Designing a minibinder against a toxin from Aurantimonas coralicida

Target toxin, possibly a single domain of it: MEMADYRLSREALRDVKSIMDYTAREFGRTQADRYRAELHAAALTIVAFPRLGRPYRTSTGEFYRRHDCGRHGLFYSETDGGIVIVRILHLMMNLDDHLR

Starting binder: MKLSKEKEELIVFFAYFEFAALLIEYGFSSPEDLDKIIEEVMEEAKKKGFSEEELKLVRKVLENAAKQIKRFEEELEEEER

Structure prediction before any mutation:
Amino acid sequence: MEMADYRLSREALRDVKSIMDYTAREFGRTQADRYRAELHAAALTIVAFPRLGRPYRTSTGEFYRRHDCGRHGLFYSETDGGIVIVRILHLMMNLDDHLR
Amino acid sequence: MKLSKEKEELIVFFAYFEFAALLIEYGFSSPEDLDKIIEEVMEEAKKKGFSEEELKLVRKVLENAAKQIKRFEEELEEEER
Repeated sequence: MEMADYRLSREALRDVKSIMDYTAREFGRTQADRYRAELHAAALTIVAFPRLGRPYRTSTGEFYRRHDCGRHGLFYSETDGGIVIVRILHLMMNLDDHLR
Repeated sequence: MKLSKEKEELIVFFAYFEFAALLIEYGFSSPEDLDKIIEEVMEEAKKKGFSEEELKLVRKVLENAAKQIKRFEEELEEEER
């Protein structure tokens, strides 16, 4: 049985780094550790339920799904072997500007 | 005789859900914590009476989940350089 997996794009990895740096500075290491666990759990949820996220289509026609974790949305696409998380964006951002 | 596709999906969902719940409960500080979480989920599956074939699937799912988290963490460390 082939297992589904997830990967983060290079941009999503930078998103995580920014989120973790911000959380540690503003709320301390314990809160950053908790939020990191929440992000891992959200990624596993997406792998288990890839259709759970709300559909999102950019103005240029790209097709993603969105699953929310805390104040961020995880934007992802399905692949043959799982999913790719393409961005992790704060929910107040202009999403079209960031999902190209 | 193999597990049905529906039963496999239920077992996979069990494994991911229990792993995620413990991960959130404990918070993530290091990859070593993942091995303890795996064994706790395995013990819960044994208590629920999972068959040997079901336990093998649970462990496979958990090991894959831990591998993905470890890969993620390694990639984050590379981005910090």

All structures and outcomes here are computed predictions, and none has been tested by experiment.

Step 1. The binder edits are Asn64Trp + Glu73Asp, both in its third helix. Asn64 rests on target Met3, while Glu73 forms a salt bridge with target Arg36 and packs against and hydrogen-bonds to target His40. The calculation disfavors the pair, and the starting design remains the parent, the best design so far. Trp64 reaches along target Met3, Ala4 and Asp5, and the shorter Asp73 keeps its polar bonds but stops packing on His40. Binder Lys60 and Phe28 also lose hydrogen bonds to the target backbone, so the pose may have shifted, though either edit could be responsible.

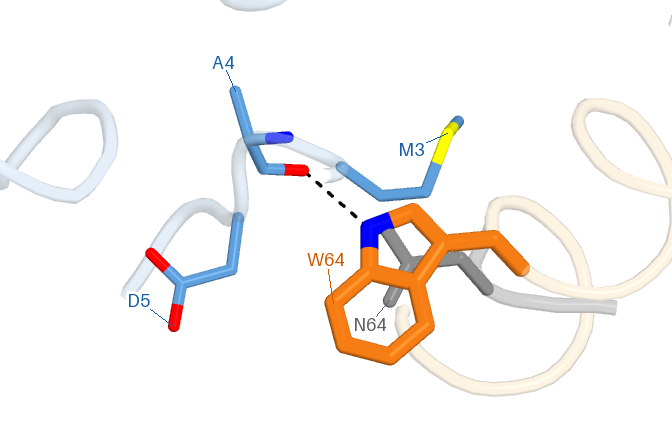
Asn64Trp beside target Met3, Ala4 and Asp5, with the old side chain gray, the new one orange and target residues blue. Throughout, dashed lines are the polar contacts of just the one model drawn; the description keeps to bonds found in a majority of the models.

Step 2. Lys60Glu replaces a third-helix residue that hydrogen-bonds to the backbone of target Met1. Predicted binding is much weaker, and no reliable complex emerges. Lysine can donate a hydrogen bond to a backbone carbonyl and glutamate cannot, which may explain the loss.

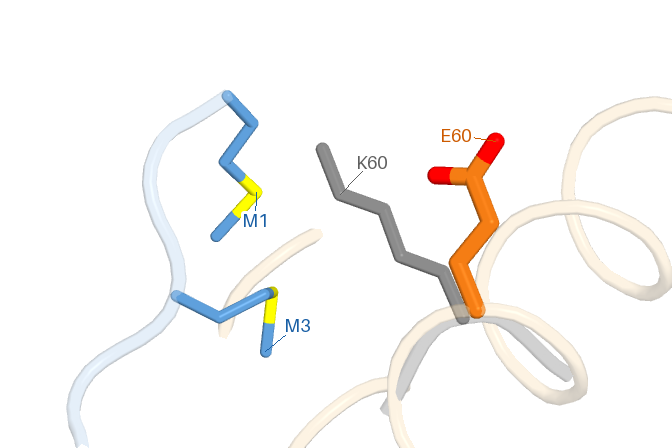
Lys60Glu overlaid on the parent's pose, near target Met1 and Met3.

Step 3. Gln68Met alters a third-helix residue that lies against target Asp5 and Tyr6 and hydrogen-bonds to the backbone of target Ala4 and Tyr6. This edit is favored by the calculation, and the variant becomes the parent. Met68 keeps the packing without those hydrogen bonds. A flexible nonpolar side chain probably suits this site because it costs less to remove from water than an amide.

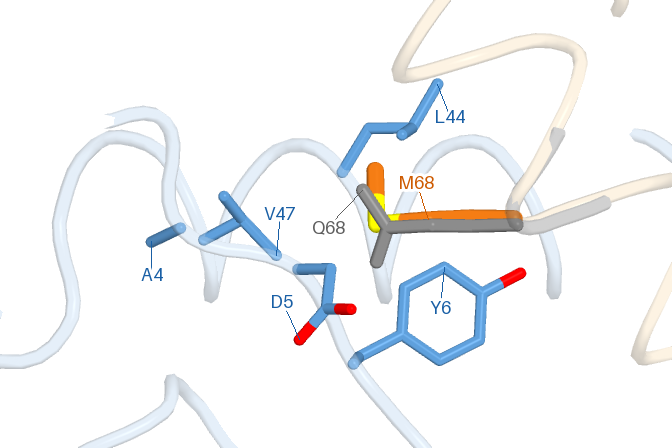
Gln68Met among target Ala4, Asp5, Tyr6, Leu44 and Val47.

Step 4. Glu79Leu lies near the binder's C-terminus, where the parent's glutamate only grazes target Leu13, Arg14 and Lys17. Predicted binding is essentially unchanged, so the parent stays. Leu79 settles against target Leu13 and Arg14, but packing at this probably exposed edge seems to be worth little.

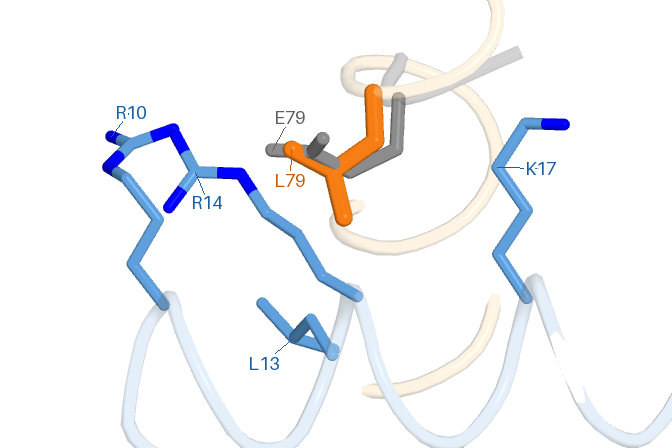
Glu79Leu near target Arg10, Leu13, Arg14 and Lys17.

Step 5. Phe28Arg changes the loop after the binder's first helix, where the ring now only brushes target Asp33, Arg36 and Ala37. The calculation rates the variant level with the parent, which is retained. Arg28 makes just a glancing contact with target Ala37. Tolerance of so different a side chain suggests that the ring contributes little.

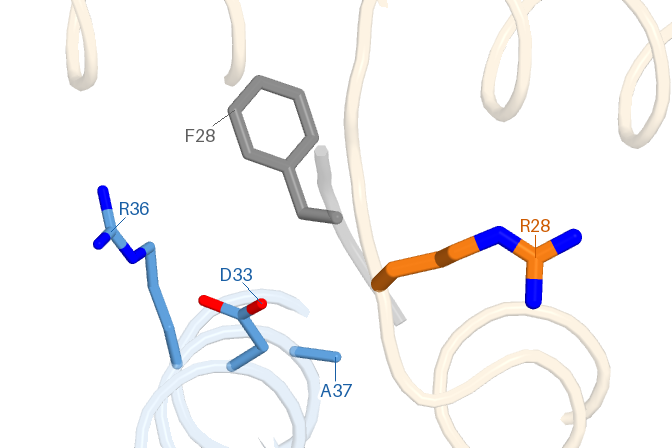
Phe28Arg near target Asp33, Arg36 and Ala37.

Step 6. The edits are Gly27His + Asn64Met. Gly27, in the same loop, skims target Asp33 and Ala37, while Asn64 packs on target Met3 and, in this parent, hydrogen-bonds to the backbone of target Ala4. The combination is strongly disfavored by the calculation. His27 meets target Asp33 and Arg34, and Met64 stays on Met3 but gives up the hydrogen bond. That lost bond or strain in a loop deprived of glycine could be the cause.

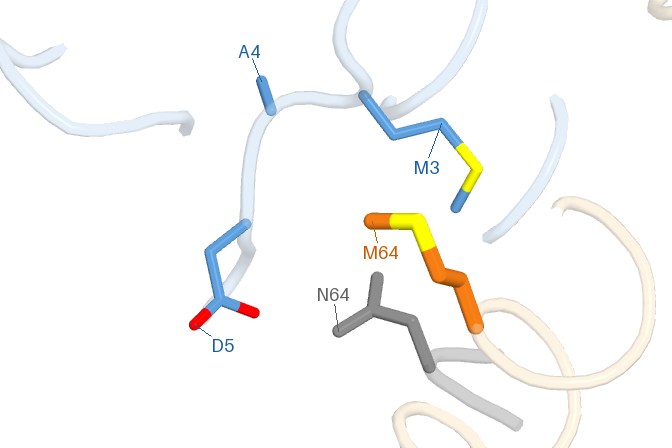
Asn64Met beside target Met3, Ala4 and Asp5.

Step 7. In Met68Lys + Glu80Asp, the methionine being replaced lies on target Asp5 and Tyr6, and the glutamate, at the end of the third helix, rests against target Lys17. Predicted binding becomes far weaker, with no dependable pose. Burying a charge where methionine did well is a plausible cause, although the effect of shortening residue 80 cannot be separated out.

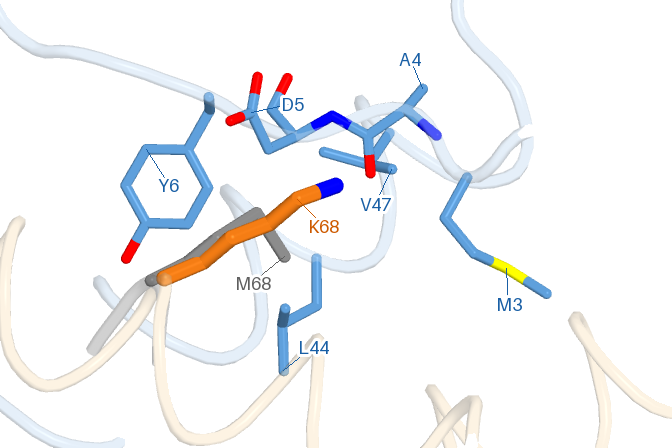
Met68Lys overlaid on the parent's pose, among target Met3, Ala4, Asp5, Tyr6, Leu44 and Val47.

Step 8. Val12Lys replaces a first-helix residue that packs on target Met1. The calculation prefers the parent. Lys12 finds no lasting partner on the target, so the edit probably removes a useful hydrophobic contact and offers nothing in its place.

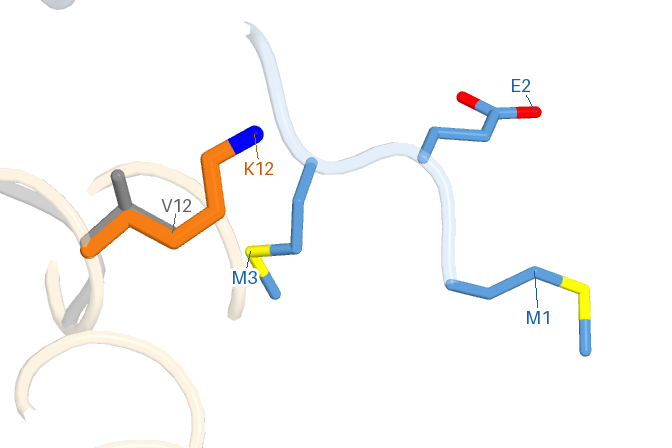
Val12Lys near target Met1, Glu2 and Met3.

Step 9. Asn64Met now appears alone, again replacing the asparagine that touches target Met3 and bonds to the backbone of target Ala4. Predicted binding is weaker. Met64 keeps only the packing, and binder Ala20, Leu23 and Val61 lose contacts with target Ala41, His40 and Met3, respectively. The polar bond may help position the binder, although step 1 suggests that having it is no guarantee. The larger drop in step 6 implies that Gly27His added a cost there.

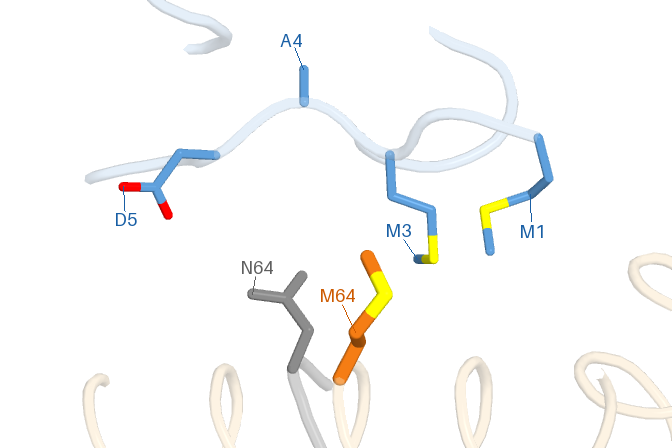
Asn64Met among target Met1, Met3, Ala4 and Asp5.

Step 10. Glu79Gln + Glu80Gln neutralizes the acids near the binder's C-terminus, the first lightly touching target Leu13, Arg14 and Lys17 and the second lying against Lys17. The pair is disfavored by the calculation. Gln79 packs on target Leu13 and Gln80 stays on Lys17, so the contacts do not explain the decline. Since leucine was tolerated at 79, the charge at 80, or the overall negative charge facing this basic patch, may be what matters.

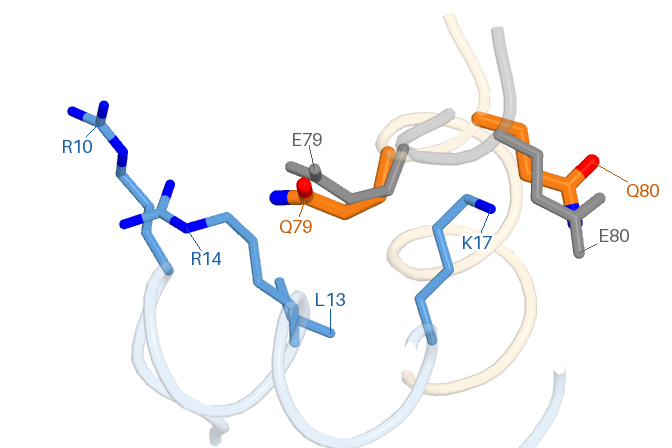
Glu79Gln + Glu80Gln opposite target Arg10, Leu13, Arg14 and Lys17.

Step 11. Leu76Ile swaps in an isomer where the binder's third helix packs on target Val16 and Lys17. Predicted binding is much weaker. Ile76 scarcely reaches target Leu13 and Val16, and binder Asn64 loses its bond to target Ala4. Isoleucine branches closer to the backbone, so it probably cannot fill the space that leucine occupies.

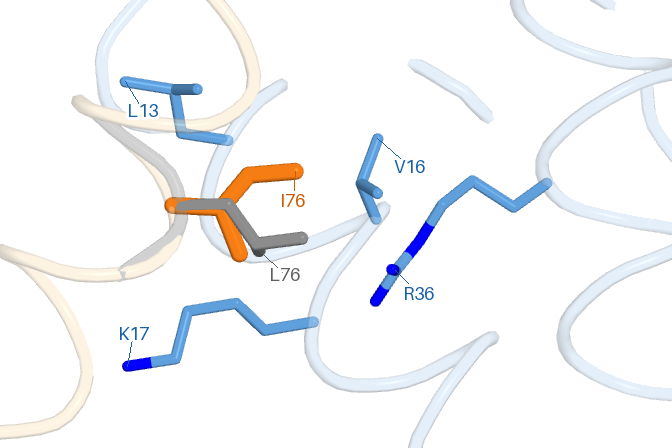
Leu76Ile near target Leu13, Val16, Lys17 and Arg36.

Step 12. Arg71Tyr + Glu73Ile replaces charged residues of the third helix. Arg71 forms a salt bridge with target Asp5, while Glu73 pairs with target Arg36 and hydrogen-bonds to target His40. The calculation strongly disfavors the variant and cannot place it with confidence. Neither replacement can form a salt bridge, which likely explains the result, though the share of each is unknown.

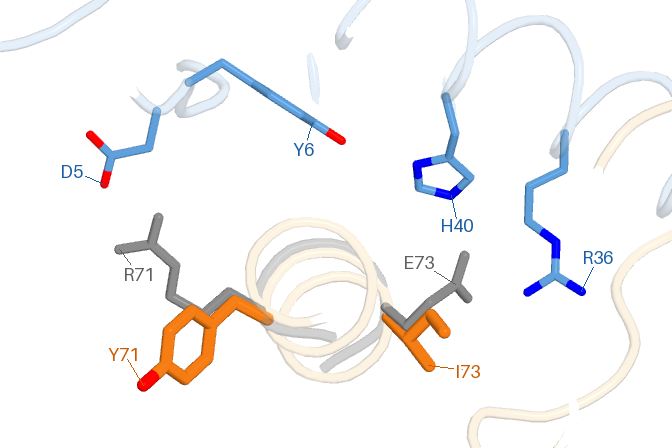
Arg71Tyr + Glu73Ile with target Asp5, Tyr6, Arg36 and His40.

Step 13. The edits are Asn64His + Phe72Trp. Asn64 touches target Met3 and bonds to the backbone of target Ala4, and Phe72, further along the helix, sits among target Leu8, Leu13, Val16 and His40. Predicted binding is stronger, and this variant becomes the parent. His64 preserves the asparagine's interactions, while Trp72 trades target Leu13 for Tyr6 and Leu39. The larger ring may fill this mostly hydrophobic pocket better, but neither edit is tested alone, so the gain belongs to the pair.

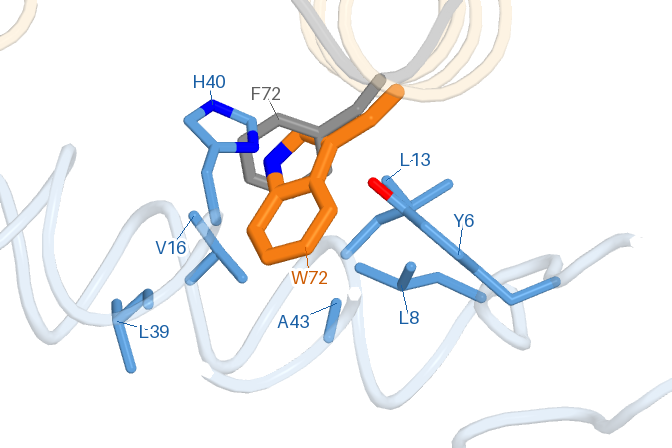
Phe72Trp among target Tyr6, Leu8, Leu13, Val16, Leu39, His40 and Ala43.

Step 14. Glu8Gln + Glu79Leu changes both ends of the binder. Glu8, in the first helix, rests on target Met1, and Glu79 now forms salt bridges with target Arg10 and Arg14. The calculation sees no real difference, and the parent is kept. Gln8 stays on Met1, while Leu79 packs on target Arg10, Leu13 and Arg14. Nonpolar packing may roughly offset the lost salt bridges.

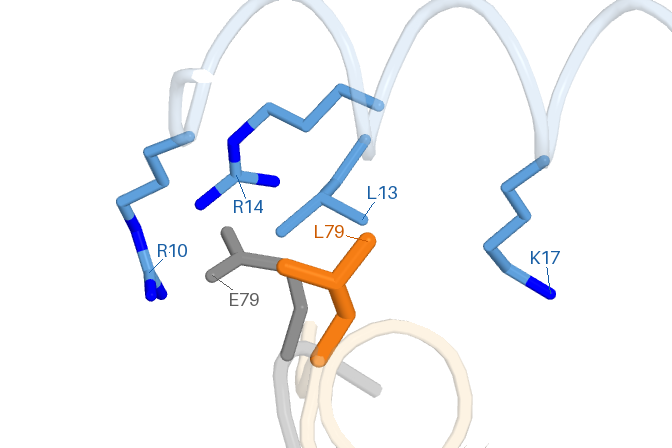
Glu79Leu opposite target Arg10, Leu13, Arg14 and Lys17.

Step 15. Glu8Gln + Ile24Lys falls within the first helix, where Glu8 touches target Met1 and Ile24 lies on target Glu38 and Ala41. Predicted binding holds about steady, leaving the parent in place. Gln8 drifts almost clear of Met1, and Lys24 packs much as isoleucine did, with no salt bridge to Glu38. The hydrocarbon part of lysine is probably an adequate substitute here.

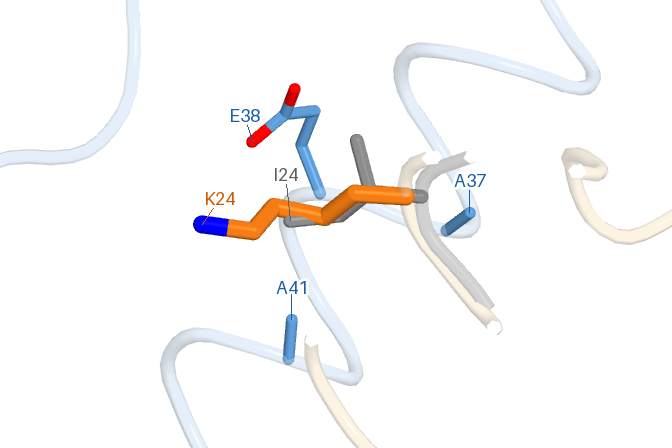
Ile24Lys beside target Ala37, Glu38 and Ala41.

Step 16. The edits are Ala20Ile + Ile69Val. Ala20, in the first helix, faces target Ala41, and Ile69, in the third, packs on target His40. The pair is heavily disfavored by the calculation, which yields no trustworthy pose. Isoleucine may be too bulky for the close alanine-to-alanine contact, and valine may leave a gap at His40. Either could be responsible.

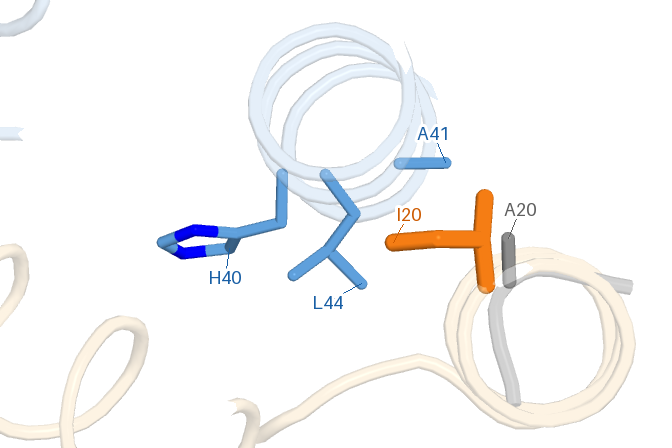
Ala20Ile overlaid on the parent's pose, near target His40, Ala41 and Leu44.

The best design overall comes from step 13 and carries Asn64His + Gln68Met + Phe72Trp. Its interface is confidently modelled, and its predicted binding is much stronger than that of the starting design.

Final binder: MKLSKEKEELIVFFAYFEFAALLIEYGFSSPEDLDKIIEEVMEEAKKKGFSEEELKLVRKVLEHAAKMIKRWEEELEEEER

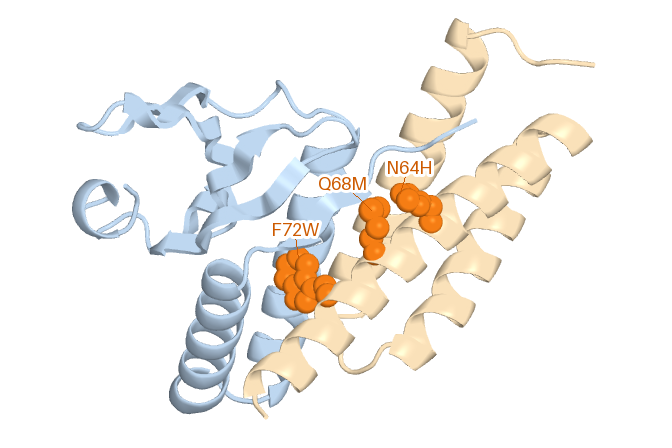
The final complex, with the target pale blue, the binder pale orange and side chains that differ from the start as orange spheres.

The predictions favor a binder whose third helix follows the target's N-terminal segment and then covers the pocket around target Leu8, Val16 and His40. Along that segment they favor lysine at binder position 60 to bond with the target backbone, nonpolar valine at 12 against target Met1, and methionine at 68 against target Asp5 and Tyr6. At 64 they prefer a moderately sized hydrogen-bond donor, with histidine doing best in company with tryptophan at 72 in the pocket. Position 76 calls for the shape of leucine.

Evidence from paired edits also supports keeping Arg71 and Glu73 opposite target Asp5 and Arg36, Ala20 and Ile69 against target Ala41 and His40, glycine at 27, and negative charge near the binder's C-terminus. Binder positions 8, 24, 28 and 79 accept the substitutions of steps 4, 5, 14 and 15 without predicted gain. The calculation argues against an acid at 60, lysine at 12, methionine at 64 and isoleucine at 76, and, less certainly, against a charge at 68 or extra bulk at 20.